# Shaping a minibinder against a bacterial inorganic pyrophosphatase

A lone tryptophan stands out among the mostly charged and polar residues of this site on an inorganic pyrophosphatase from candidate phyla bacteria. The binder is a 94-residue helical miniprotein. All structures and effects on binding described here come from computation, not experiment.

Target sequence: MTHLLHDISLGETGETVNTFVEIPKGSMHKIEYRHETNLFALDRVEPDIFAKPVNYGFISQTWDEDNDPLDSLIITSEPLPTGVLVVARVIGVLNFVDGGENDHKIICIPDDDRNDGDTVNEITDLPEVLKEKLKHHFMHYKDLKKPGSTEVQGWGSKEDAWKIIEESNNRYLEKFKAN

Starting binder: NEARLRALQAAVVSLNQQVRALRQELKVVNQAELAADGREAARLEQRYQAVKQQARVLNRRAMALRFDAIDVELIIRGEGEEGESFFNKFVKRN

Predicted complex (target, then binder):
Amino acid sequence: MTHLLHDISLGETGETVNTFVEIPKGSMHKIEYRHETNLFALDRVEPDIFAKPVNYGFISQTWDEDNDPLDSLIITSEPLPTGVLVVARVIGVLNFVDGGENDHKIICIPDDDRNDGDTVNEITDLPEVLKEKLKHHFMHYKDLKKPGSTEVQGWGSKEDAWKIIEESNNRYLEKFKAN
Amino acid sequence: NEARLRALQAAVVSLNQQVRALRQELKVVNQAELAADGREAARLEQRYQAVKQQARVLNRRAMALRFDAIDVELIIRGEGEEGESFFNKFVKRN
Repeated sequence: MTHLLHDISLGETGETVNTFVEIPKGSMHKIEYRHETNLFALDRVEPDIFAKPVNYGFISQTWDEDNDPLDSLIITSEPLPTGVLVVARVIGVLNFVDGGENDHKIICIPDDDRNDGDTVNEITDLPEVLKEKLKHHFMHYKDLKKPGSTEVQGWGSKEDAWKIIEESNNRYLEKFKAN
Repeated sequence: NEARLRALQAAVVSLNQQVRALRQELKVVNQAELAADGREAARLEQRYQAVKQQARVLNRRAMALRFDAIDVELIIRGEGEEGESFFNKFVKRN
């Protein structure tokens, strides 16, 4: 059985990552990949006002400071189902802190998206309404339980994103592939 | 090192402008493909894939130069040394 974190490569250096959808665009189902069992599991059902504005996933062969794989936001016009592998171009990062820990979100476009994504190269190519929606979602989605626990620090470039990806891949190698 | 940084930054801007132009061409080629039939549609699909590959090559080149600029910025701040390369370490490992 293919392990989604260990057996799928990071992607193509400086261009694409291999990322898996956890929460489809529009879903209130907090679905999480659990690397210990190699399964997607429903953690909880969120209030509908906090449904994910874009597909939410994780990047293979990464490990973040919060002891989970690095998170991705995968921008498509239609939702993608849980467990789908996306070869994605990296266009930037949403710098995000949750409970005082870095939890940055890598902004991804499918490598082939003839509907919308082909013309998107950088964060500045995204519609302003979408960028505002993403910031608002991450600023407020914990407001009913832990108000004020999240901080959206702004957008980073493709280069900022790849620096975070490299650090996360190094952390993965240290944790899972150490000599 | 200030002049080296400005040259790298200018090169990155130029390459990213070329990548944007190629990505706009993808839209044009795809629209032509949707209007075409048979052999012409197949040729336009080959062109779509070729333009996409060109954009990827130029994007990687821009990224490599952007990482070179980071290395120079670190040297300027006294936080890096000549000959150290973030991108070469990343490329060789992957």

The tryptophan, Trp162, shares a target helix with Glu159, Lys163 and Glu166, while a target loop presents Arg114 and Asp118. Each step mutates the current lead, meaning the best binder so far.

## 1. Y48Q

Tyr48, on binder helix 2, rests against target Arg114 and Asp118 and hydrogen-bonds to the latter. With Y48Q, predicted affinity is far lower. Glutamine only grazes Arg114, suggesting that its polar tip cannot replace the broad tyrosine ring.

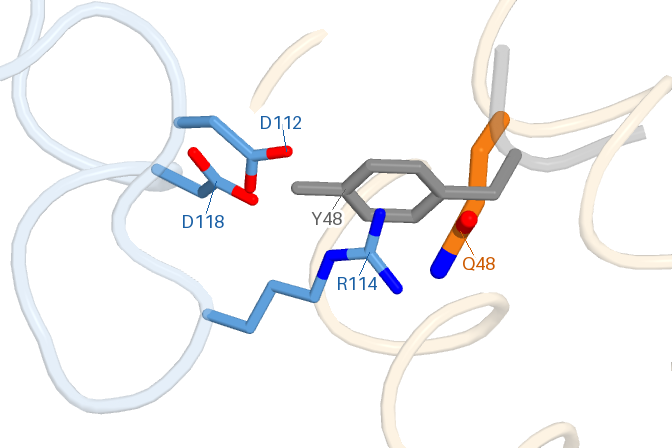
Y48Q beside target Asp112, Arg114 and Asp118, with the old side chain gray, the new one orange and target residues blue. Here and below, any dashes link polar atoms that lie close in one sampled model; the discussion ignores those that don't recur across predictions.

## 2. Y48W and F90H

Y48W enlarges the same tyrosine, while F90H replaces a helix 3 phenylalanine touching target Thr13, Trp162 and Glu166. By the model, this variant is much less likely to bind. It cannot be placed reliably on the target, so contacts cannot show which mutation is responsible.

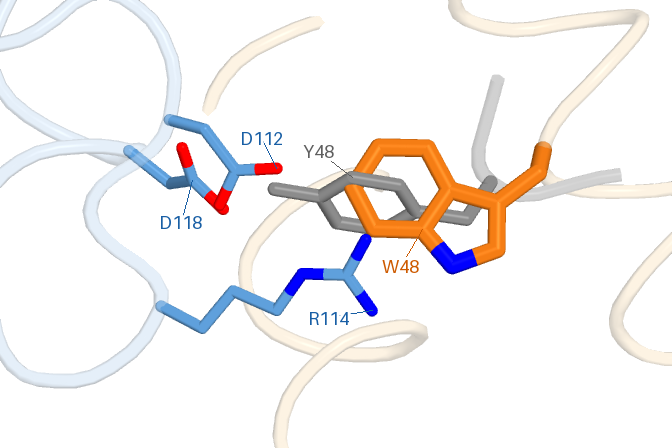
Y48W, laid onto the earlier design's pose, near target Asp112, Arg114 and Asp118.

## 3. F86L and R93L

F86L and R93L alter helix 3, where Phe86 touches target Lys163 and Glu166, and Arg93 forms a salt bridge with Glu166 and a hydrogen bond with target Asn170. The pair is predicted to be harmless but brings no gain, so the lead stands. Both leucines merely brush the target, which suggests that the original contacts contribute little in this design.

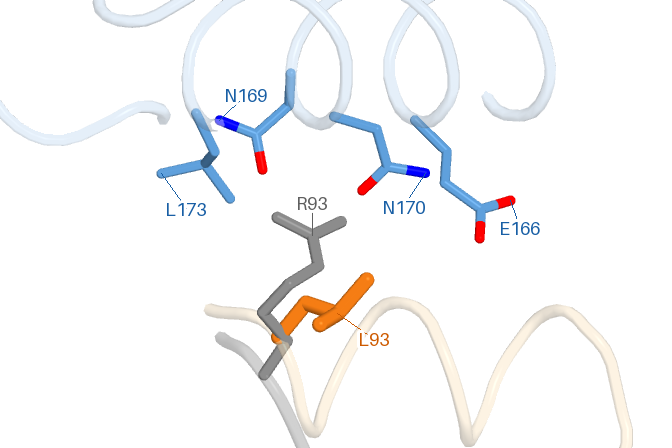
R93L with target Glu166, Asn169, Asn170 and Leu173.

## 4. Q24L

Q24L replaces a helix 1 glutamine lying against target Thr119. Predicted affinity is about the same, and the mutation is not kept. Leucine touches the same threonine, so this contact apparently needs no amide.

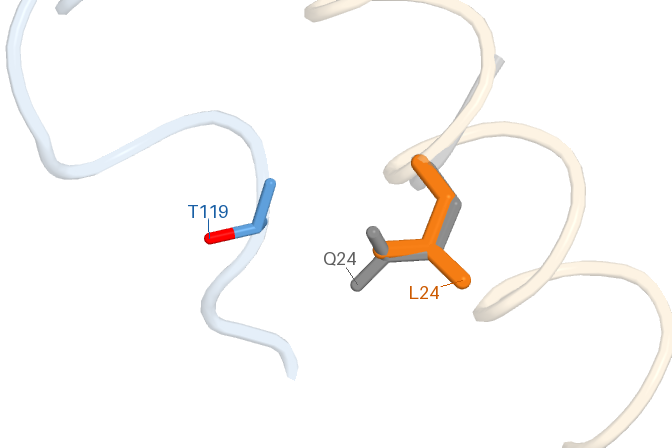
Q24L next to target Thr119.

## 5. M63Y and F87Y

M63Y changes a helix 2 methionine touching target Lys158, Glu159 and Trp162; F87Y changes a helix 3 residue without a consistent target partner. The variant is about level by the score and is set aside. Tyr63 meets target Thr13, Gly14 and Trp162 and hydrogen-bonds to Glu166, but binder Lys52 loses its salt bridges. Gains and losses may cancel.

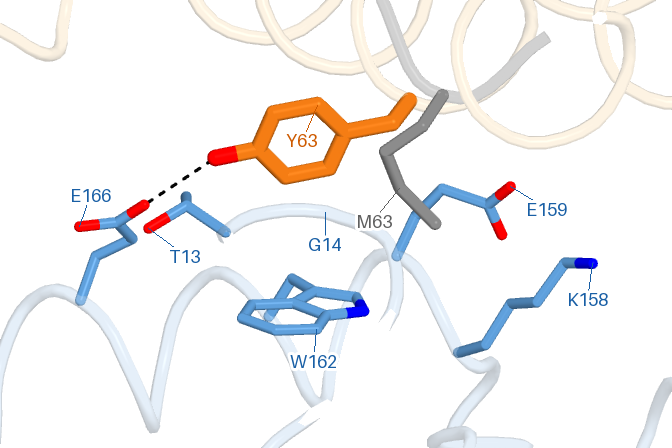
M63Y among target Thr13, Gly14, Lys158, Glu159, Trp162 and Glu166.

## 6. M63V and R66S

M63V shortens that methionine, and R66S shortens a helix 2 arginine resting on target Glu159. Together they are expected to enhance affinity greatly, and the variant becomes the current lead.

Val63 sits against target Gly14 and Trp162, and Ser66 retains the Glu159 contact. On binder helix 1, Val12 now reaches Glu159, and Asn16 hydrogen-bonds to target Lys158 and Glu159. Smaller side chains plausibly let the binder settle closer to the target helix, although neither mutation can be credited alone.

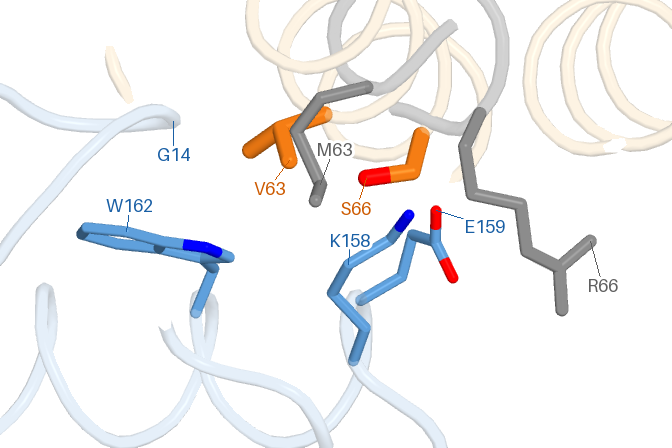
M63V and R66S with target Gly14, Lys158, Glu159 and Trp162.

## 7. N16R and V63I

N16R replaces the asparagine bonded to target Lys158 and Glu159, and V63I enlarges the valine on Gly14 and Trp162. The result is inferior by the score. Arg16 forms a salt bridge with Glu159 and Ile63 extends to Lys158 and Glu159, yet binder Val12 and Asn59 lose packing there. Added bulk at either position may disturb the fit.

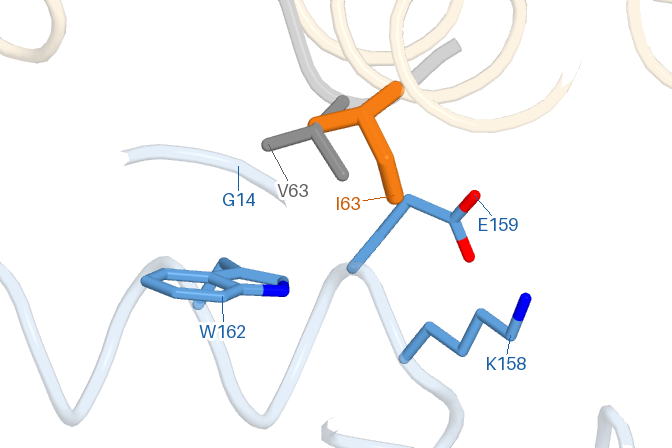
V63I facing target Gly14, Lys158, Glu159 and Trp162.

## 8. R23D

Arg23, on helix 1, pairs with target Asp118 and touches Asn121, but also lies against the like-charged target Arg89. Reversing its charge with R23D leaves predicted affinity essentially unchanged, and the lead is retained. The binder shifts, and Asp23 touches target Thr119 and hydrogen-bonds to Asn121 while approaching Asp125. One charge repulsion may simply replace another.

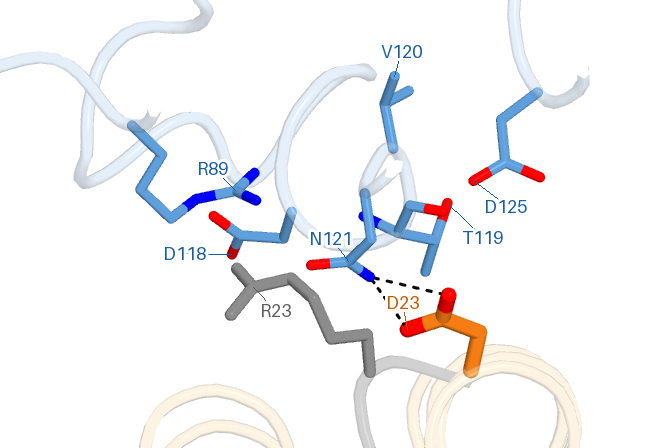
R23D amid target Arg89, Asp118, Thr119, Val120, Asn121 and Asp125.

## 9. I70D

I70D replaces a helix 2 isoleucine that, in the current lead, leans on target Lys163. Predicted affinity is higher, and the mutation is carried forward. Asp70 keeps the contact and adds a salt bridge, while binder Ser66 gains hydrogen bonds to the same lysine. Although the site is largely acidic, a carboxylate probably suits this spot because its immediate neighbour is positive.

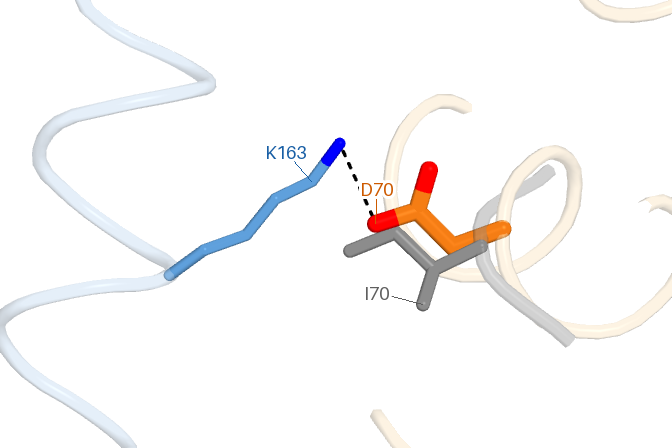
I70D beside target Lys163.

## 10. F86Y and V91T

F86Y and V91T introduce hydroxyls on helix 3, where Phe86 touches target Glu166 and Val91 touches target Thr13. The combination is predicted to be harmful. Neither new residue stays in contact with the target, so lost nonpolar packing is a likely cause, though each mutation's share is unknown.

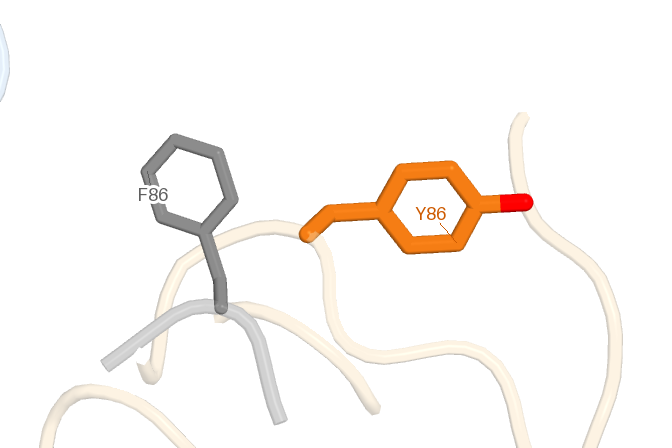
F86Y, with the old binder laid onto the new pose and no target residue near enough to draw.

## 11. F67E

Phe67, on helix 2, lies across target Trp162, Lys163 and Glu166. F67E is expected to reduce affinity. The glutamate gives up that packing and sits near the negative Glu166, while binder Ser66 loses its bonds to Lys163. Repulsion and loss of the ring probably both contribute, only a helical turn from where an acid is favored.

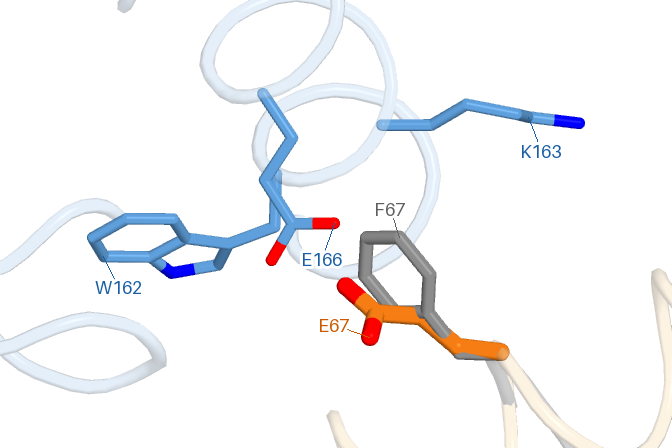
F67E with target Trp162, Lys163 and Glu166.

## 12. E33Q and F90S

E33Q neutralizes a helix 1 glutamate paired with target Arg114. F90S removes a ring now touching target Leu10, Thr13, Trp162, Glu166 and Asn169. The model finds this variant less likely to bind. Gln33 still hydrogen-bonds to Arg114, whereas Ser90 makes no lasting contact. The missing ring seems the likelier cause, but this step does not isolate it.

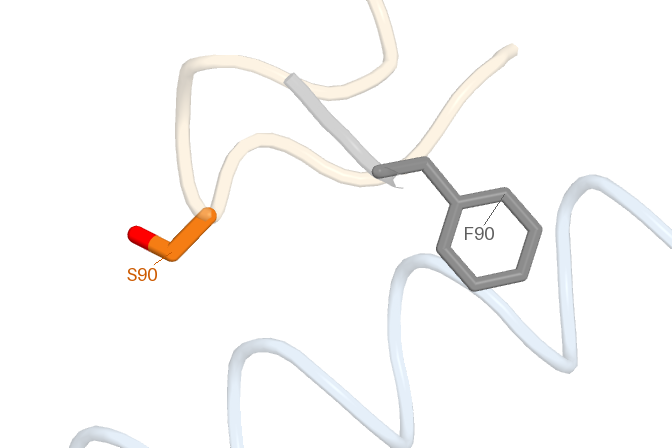
F90S, with the old binder superposed on the new pose and no target residue within drawing range.

## 13. V63Y

V63Y puts a large aromatic residue in place of the valine against target Trp162. Predicted affinity is much lower. Tyr63 touches target Gly14 and Trp162, but nearby binder residues lose packing: Asn59 on target Lys158, and Arg60 on target Gly14 and Glu15. The ring may wedge the surfaces apart. In step 5, tyrosine replaces an already long methionine, which could explain why no penalty appears there.

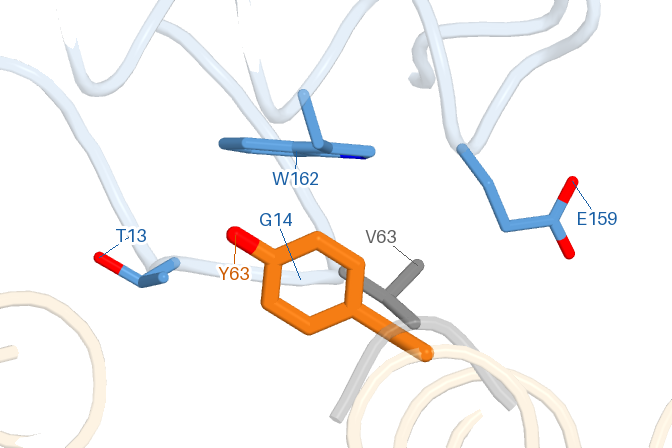
V63Y near target Thr13, Gly14, Glu159 and Trp162.

## 14. V12I

V12I adds one carbon to the helix 1 valine resting on target Glu159. By the score, the variant is inferior to the current lead. Despite its size, isoleucine hardly meets Glu159, and binder Phe86 and Phe87 lose contacts too. The binder may be repositioned slightly, but the contacts give no clear explanation.

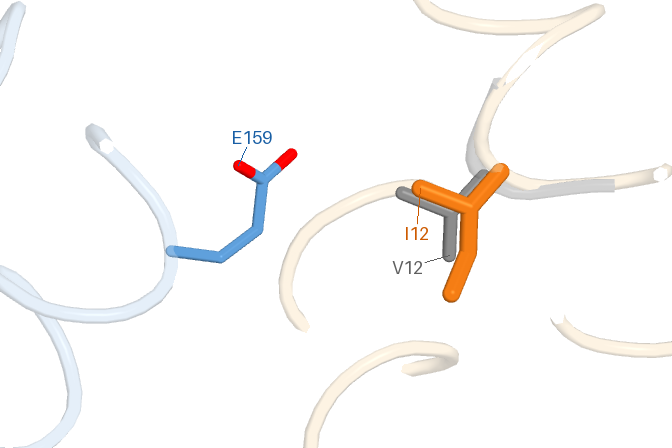
V12I alongside target Glu159.

## 15. E45Q and F67N

On helix 2, E45Q neutralizes another salt-bridge partner of target Arg114, and F67N removes the ring covering target Trp162, Lys163 and Glu166. These mutations are predicted to be very harmful. Gln45 hydrogen-bonds to Arg114 and Asn67 to Lys163, while binder Ser66 loses its bonds to that lysine. Lost aromatic packing would agree with step 11, though the missing charge may also matter.

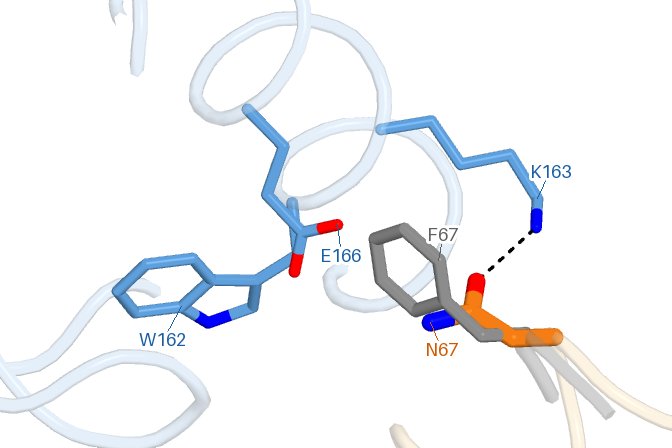
F67N opposite target Trp162, Lys163 and Glu166.

## 16. R20Y and E33Q

R20Y replaces a helix 1 arginine paired with target Glu122 and Asp125, and E33Q again alters a partner of target Arg114. By the model, the variant is about as likely to bind as the lead, which stays. Tyr20 rests on Asp125 and Gln33 hydrogen-bonds to Arg114. Unless opposing effects cancel, these salt bridges appear replaceable, pointing further to F90S as the liability in step 12.

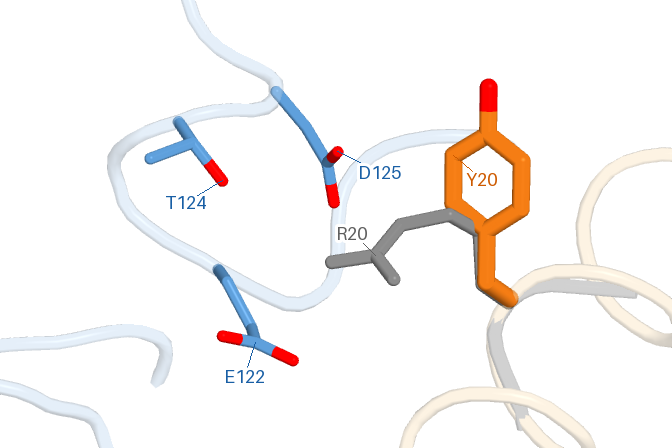
R20Y with target Glu122, Thr124 and Asp125.

## What the target wants from a binder

The best design is that of step 9, carrying M63V, R66S and I70D. Its predicted affinity is far higher than that of the start, and its interface is modelled with confidence.

Final binder: NEARLRALQAAVVSLNQQVRALRQELKVVNQAELAADGREAARLEQRYQAVKQQARVLNRRAVALSFDADDVELIIRGEGEEGESFFNKFVKRN

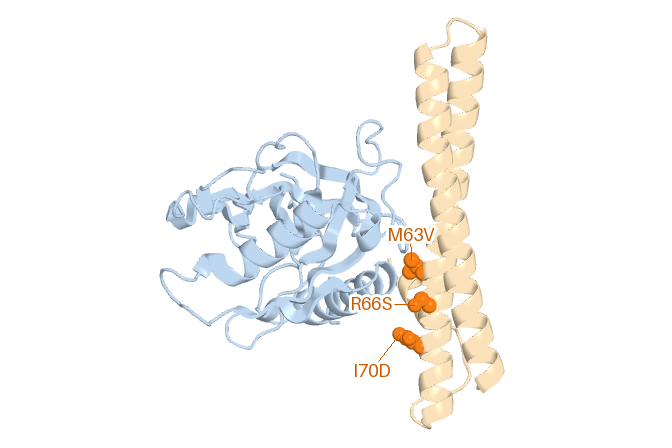
The final complex, with the target pale blue, the binder pale orange and side chains that differ from the start as orange spheres.

Opposite the target's Trp162 helix, the predictions favor compact binder residues: valine at 63 together with serine at 66, valine at 12, and an aspartate at 70 to pair with target Lys163. They also favor retaining aromatic rings: binder Tyr48 against target Arg114 and Asp118, and binder Phe67 and probably Phe90 against Trp162. Support for keeping binder Asn16, Glu45 and Val91 is weaker, since each changes only alongside another mutation.

Binder positions 20, 23, 24, 33 and 93 appear tolerant of the substitutions tried, even where salt bridges disappear. The predictions argue against enlarging the valines at 12 and 63, exchanging the rings at 48, 67 and 90 for smaller polar residues, and placing an acid at 67 beside target Glu166.